Substitutions in a minibinder against a Gemmatimonadota thioesterase

The target is a thioesterase from Gemmatimonadota, or possibly one domain of it. Its site combines an exposed strand edge, the neighboring helical surface, and loops that offer both nonpolar side chains and free backbone groups.

Target sequence: MDAYGHVNNTVLFRYFESARMAYFERCGFTGSYQRDRIGAILHSTSCRFRRPLFCPDTALVGTRVSDLGEDRLTMEYRVVSRAQNQTVAEGSAIIVSYDYTHDRKAPLPPAVREAILRIEG

Starting minibinder, 87 residues: QVTPKELEDFTIIVEEEMKESDNKWMMYQLKQILEAMRDMIDRLEKEIEEGEDDDEDLKEALEKMEENYEDLKKILKEMEEVMAKNQ

The two are predicted to dock like this:
């Protein structure tokens, strides 16, 4: 828990991961790992509750890339409860591009960077 | 499917069906967080009370933490009430 009300909630982090994986599939980061062993490492993540989330419900989890560096990117998340039709949580993550063959940080693959730029417009 | 207004600025959207176990896990984690926050608040109150300087930054941090504590406490209480009704 930090001074801004951010909490470690593993359920929300799992919801974020689902959205992150969908993003990585679309921008080609998943394929880059499979072909070249350059993939994503979750450096840090945070989340904050705004409202409770209950069962039964569907959580709509939105993500986007808000900052794009040479070897890292920042993702933002927002969770909307379908039943409440309101934001119930928000979060962010820092993702680092990593070379698993040589165990070091690596630049974002150019194709992935270009795809992210196209997705974000 | 209509994109909620609050997600209009987001470029990838996925759906997660909430499980009852997710609610129980969230509630458990919130209880642990609230206990830790209560302990931290108590320590900050003692430091301010025992300090010789009037530390306005520390008082502001305490006030913000108390607000967050009460907000999370309300969220947990509401989750508990809904879970009790669904039993």
């Amino acid at each position: 828990m930090d001074a801004y009300g951010h909490v470690n909630n593993t359920v929300l982090f799992r919801y974020f991961e689902s959205a992150r994986m969908a993003y990585f599939e679309r921008c080609g980061f998943t394929g880059s790992y499979q072909r070249d062993r350059i993939g994503a490492i979750l450096h840090s993540t945070s989340c904050r509750f705004r409202r409770p989330l209950f069962c039964p419900d569907t959580a709509l989890v939105g993500t986007r890339v808000s900052d794009l560096g040479e070897d890292r990117l920042t993702m933002e998340y927002r969770v909307v409860s379908r039943a409440q039709n309101q934001t119930v949580a928000e979060g962010s993550a820092i993702i680092v591009s990593y070379d698993y063959t040589h165990d070091r940080k690596a630049p974002l693959p150019p194709a992935v960077r270009e795809a992210i730029l196209r997705i974000e417009g | 499917q209509v994109t909620p207004k609050e997600l209009e600025d987001f470029t990838i959207i996925v759906e997660e069906e909430m499980k009852e176990s997710d609610n129980k896990w969230m509630m458990y984690q919130l209880k642990q967080i609230l206990e830790a926050m209560r302990d931290m608040i108590d320590r900050l109150e003692k430091e301010i009370e025992e300090g010789e300087d009037d530390d306005e930054d520390l008082k502001e941090a305490l006030e913000k933490m108390e607000e967050n504590y009460e907000d999370l406490k309300k969220i947990l209480k509401e989750m508990e009430e809904v879970m009790a009704k669904n039993q």

Every structure and outcome here is a computed prediction, and none has been tested by experiment.

At the start, the binder's strand pairs with the backbone of target A59, V61 and T63. Its first helix lies against target N9, T10, V11 and F49, and its second reaches the loops around target A3 and P52. Each mutant is made from the incumbent, the best design so far, and compared with it.

Binder substitution F10Y is predicted to be neutral and is not kept. Both rings rest on target G62, T63, R64, E76, Y77 and R78, and the added hydroxyl finds no hydrogen-bond partner on the target.

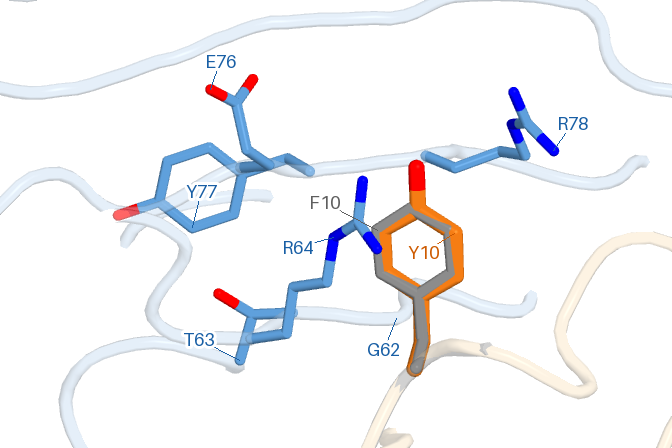
F10Y beside target G62 to R64 and E76 to R78, with the old side chain gray, the new one orange and target residues blue. Each close-up shows one of several predicted models, with close polar atoms joined by dashes; only those that persist from model to model count as bonds in the text.

I33D is predicted to improve binding, and the mutant becomes the incumbent. In the first helix, aspartate keeps isoleucine's contacts with target M1 and V7 and adds a hydrogen bond to the backbone of target N8. Binder N68 also gains a bond to the target Y4 backbone, and binder L72 meets target V7. A small acceptor probably suits the exposed backbone of this loop.

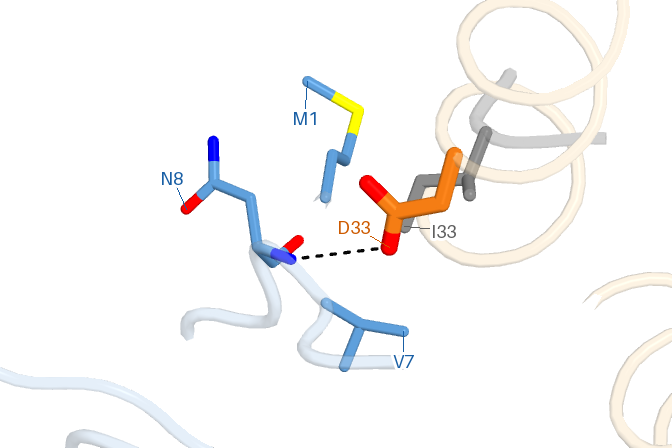
I33D with target M1, V7 and N8.

E6H/A61L comes out level in the prediction, so the incumbent stays. In the binder's opening loop, histidine retains the backbone hydrogen bond to target R78 but gives up glutamate's contacts with target Q86 and T87, which suggests those are dispensable. In the second helix, leucine only grazes target A3, as alanine does.

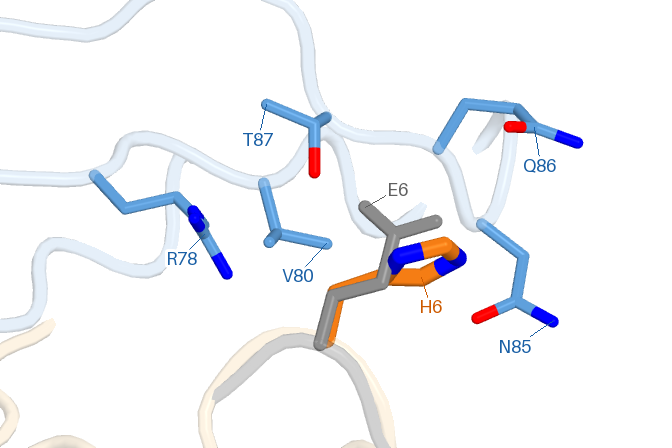
E6H with target R78, V80, N85, Q86 and T87.

With E15I/I75Y, predicted binding is much weaker, and the mutant is dropped. Isoleucine on the strand loses the salt bridge to target R82 and the contact with target T58. Tyrosine in the second helix still meets target F49, R51 and P52, but not R50. The binder shifts, its W25 leaving target T10 and V11 and its M26 leaving target F49. The lost charge, the bulkier ring or both could be responsible.

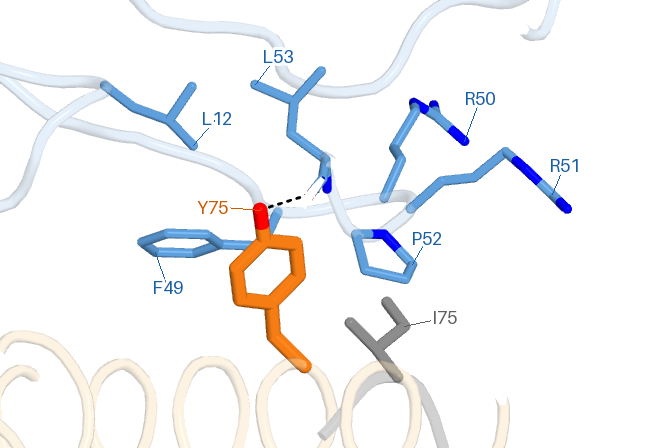
I75Y with target L12 and F49 to L53.

E20Q/E78R is predicted to be tolerated, with no gain to carry forward. Binder position 20 hardly reaches target C55 with either side chain. Arginine keeps the contact with target P52 and extends to F54, while binder W25 loses its hydrogen bond to target T10.

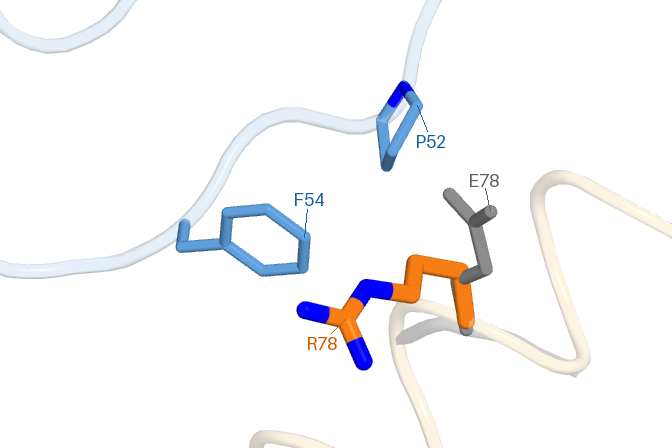
E78R with target P52 and F54.

E6Q/M18V comes out ahead in the prediction, and both substitutions are carried forward. Glutamine trades target Q86 and T87 for contact with V80 and a hydrogen bond to the N85 backbone. Valine, in the loop after the binder's strand, preserves the contact with target L53 and the backbone pairing with D57, and adds C55. A compact branched residue may fit this corner well, but neither substitution is tested alone.

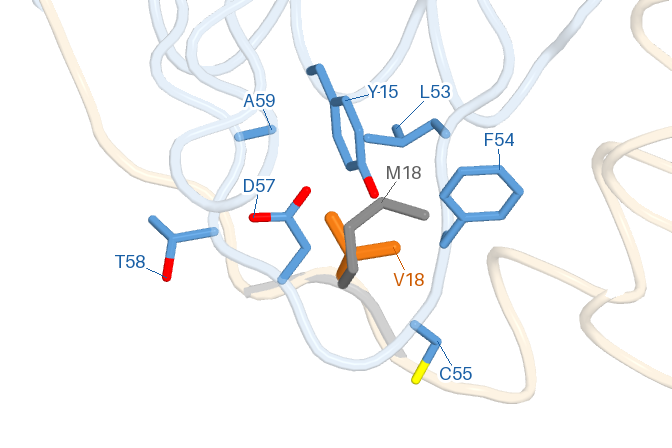
M18V with target Y15, L53, C55, D57 and their neighbors.

Q29N leaves predicted binding about the same and is set aside. The shorter amide in the first helix still touches target N9 and bonds to both the backbone and side chain of target T10, so either length appears to serve.

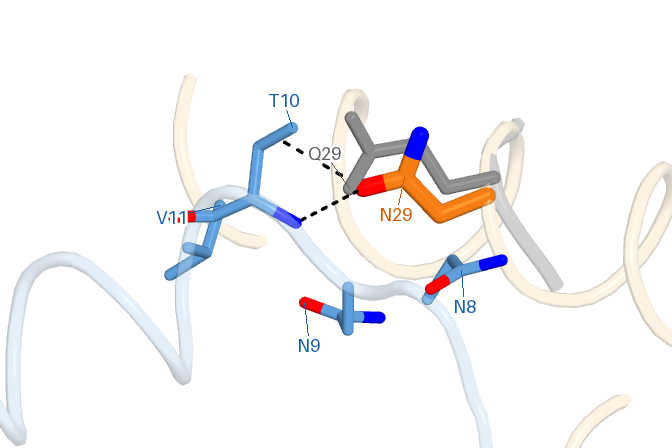
Q29N with target N8, N9, T10 and V11.

L30V/M65E is predicted to be severely damaging and is discarded. Binder L30 lies against target F49 and binder M65 against target A3, whereas neither replacement holds a lasting contact. Binder Q29 also loses its hold on target N9 and the T10 backbone. Valine may be too short and glutamate too polar for these nonpolar partners, though their effects cannot be separated.

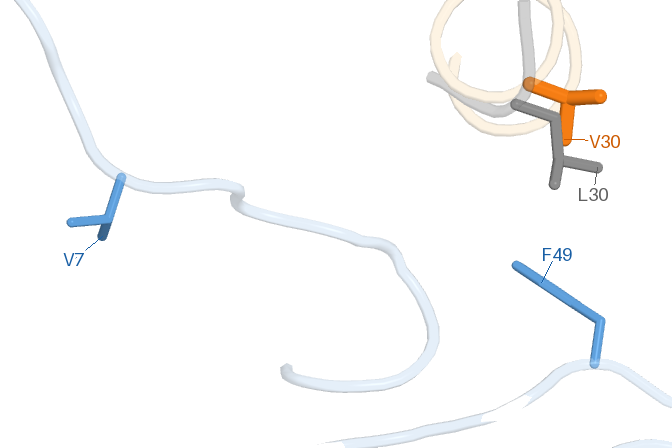
L30V with target V7 and F49.

N23F/V82H is predicted to be beneficial and gives the new incumbent. In the first helix, phenylalanine replaces asparagine's hydrogen bond to the target L53 backbone with packing against that residue, and still meets target F54 and C55. In the second helix, histidine touches target F54 as valine does. Fuller cover of this nonpolar loop is a plausible reason, and either ring may contribute.

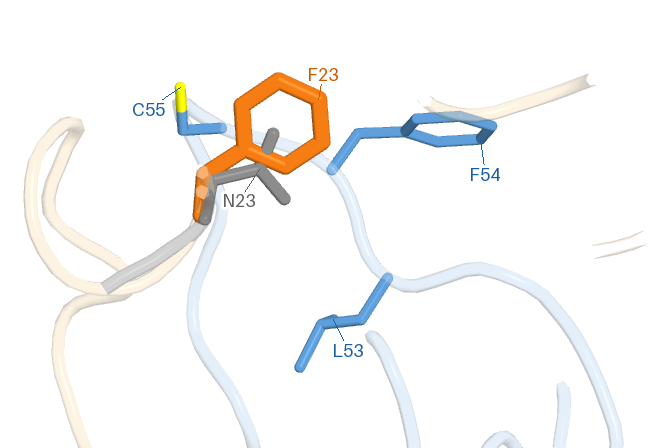
N23F with target L53, F54 and C55.

F10Y/I13A is predicted to be neutral, and the incumbent stands. Tyrosine again keeps phenylalanine's partners. Binder position 13 only brushes the target strand around V61 and G62, which may explain why the pair can shed most of a side chain without evident cost.

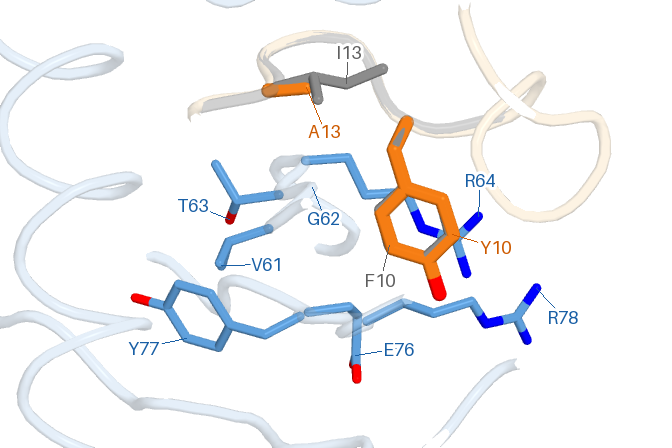
F10Y/I13A with target V61 to R64 and E76 to R78.

For F10Y/W25E, predicted binding is essentially unchanged, and neither substitution is kept. Tyrosine behaves as before. Glutamate in the first helix stays against target V11 but lacks tryptophan's hydrogen bond to target T10, so the large indole seems unnecessary.

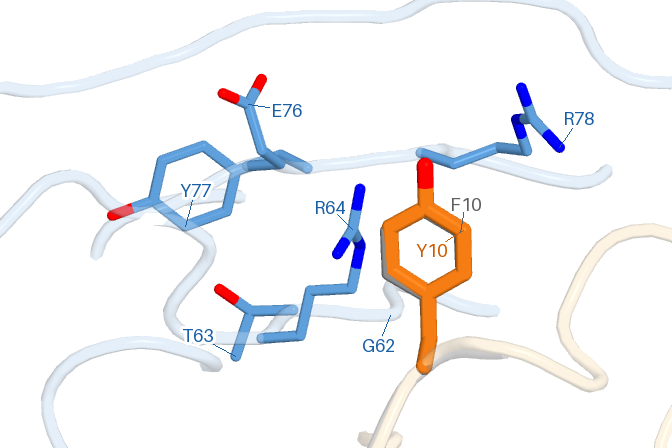
F10Y with target G62, T63, R64, E76, Y77 and R78.

V14R/E20S ties with the incumbent in the prediction and is not adopted. Arginine keeps the backbone pairing with target V61, while its packing moves from target S18, A19 and V61 to A19 and A22. Binder I12 loses contact with target A22, and serine largely gives up the contact that binder E20 now makes with target C55. At position 14, the backbone may matter more than the side chain.

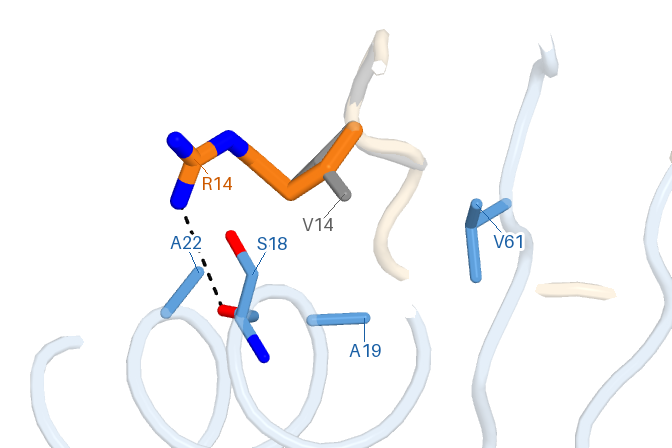
V14R with target S18, A19, A22 and V61.

F10L is predicted to be tolerated but does not displace the incumbent. Leucine covers target G62, T63, R64 and R78 without reaching E76 or Y77, and binder D9 gains a salt bridge to target R78. An aromatic ring appears optional here, perhaps helped by that new charge pair.

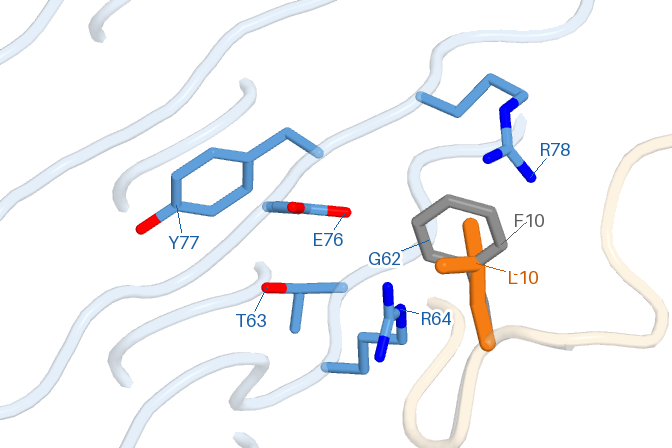
F10L with target G62 to R64 and E76 to R78.

M79I is predicted to impair binding and is dropped. Isoleucine in the second helix keeps the contact with target P52 and even adds F54, but binder F23 comes away from target L53. The branched side chain may disturb the packing around this loop by more than its extra contact repays.

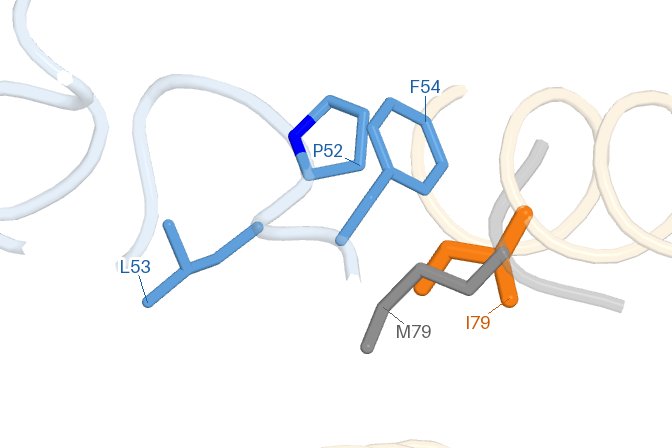
M79I with target P52, L53 and F54.

M26N comes out behind in the prediction, so methionine stays. From the first helix, methionine spans target V11, F49 and L53. Asparagine keeps V11 and F49 and bonds to target N9, but both it and binder F23 lose target L53. The new polar bond apparently fails to make up for the lost nonpolar packing.

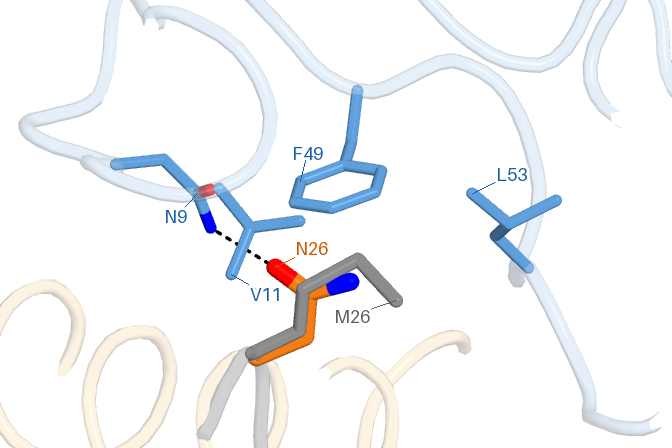
M26N with target N9, V11, F49 and L53.

Q29N/N68D is predicted to be neutral and is not retained. Asparagine again preserves the hydrogen bonds to target T10. Aspartate in the second helix bonds to the backbone of target G5 instead of A3 and leaves target Y4, which binder M65 picks up. Binder W25 and M37 lose their target contacts with no clear net effect.

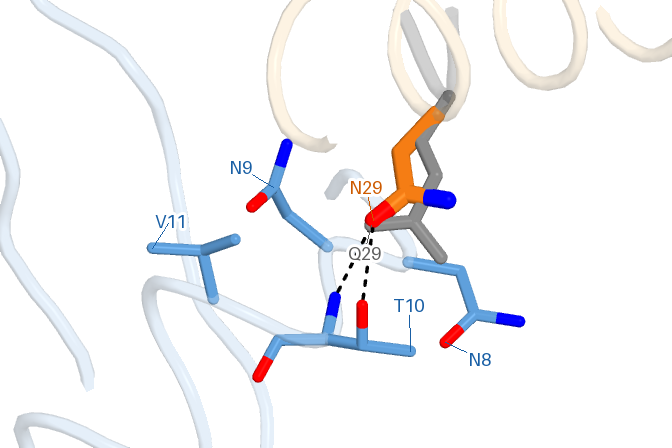
Q29N with target N8 to V11.

The best design overall is the incumbent carrying E6Q/M18V/N23F/I33D/V82H. Its predicted binding is much stronger than that of the starting design, and its interface is modelled with confidence.

Final sequence: QVTPKQLEDFTIIVEEEVKESDFKWMMYQLKQDLEAMRDMIDRLEKEIEEGEDDDEDLKEALEKMEENYEDLKKILKEMEEHMAKNQ

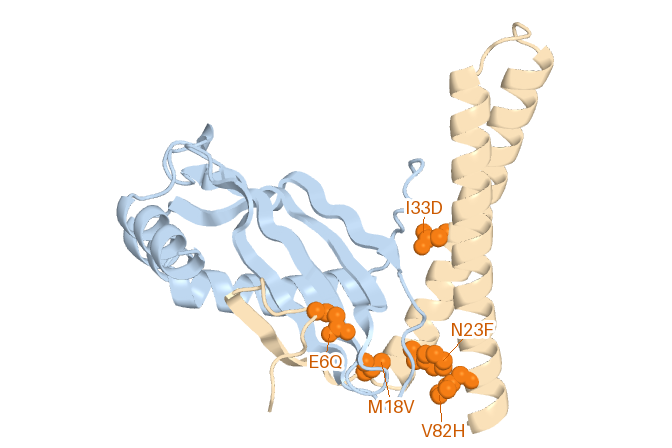
The whole final complex, with the target pale blue, the binder pale orange and the side chains that differ from the start as orange spheres.

The predictions favor a binder that pairs a strand and its following loop with the target backbone from D57 to T63, and covers the nearby loops with two helices. Binder position 10 accepts phenylalanine, tyrosine or leucine, and positions 13, 14, 20 and 25 tolerate the changes tried. Around target F49 to C55, the preferred surface is largely nonpolar: binder V18, F23, M26, L30, I75 and M79, with H82 against target F54. Of these, V18 is favored together with binder Q6, and F23 together with H82. Polar side chains fit where they have partners, with binder D33 at the target N8 backbone, an amide at binder position 29 against target T10, and binder E15 opposite target R82.

The predictions argue against asparagine at binder position 26 and isoleucine at 79, both of which cost packing on target L53 despite adding a contact elsewhere. They most strongly disfavor L30V/M65E, which removes nonpolar contacts, and E15I/I75Y, which combines a lost salt bridge with added bulk.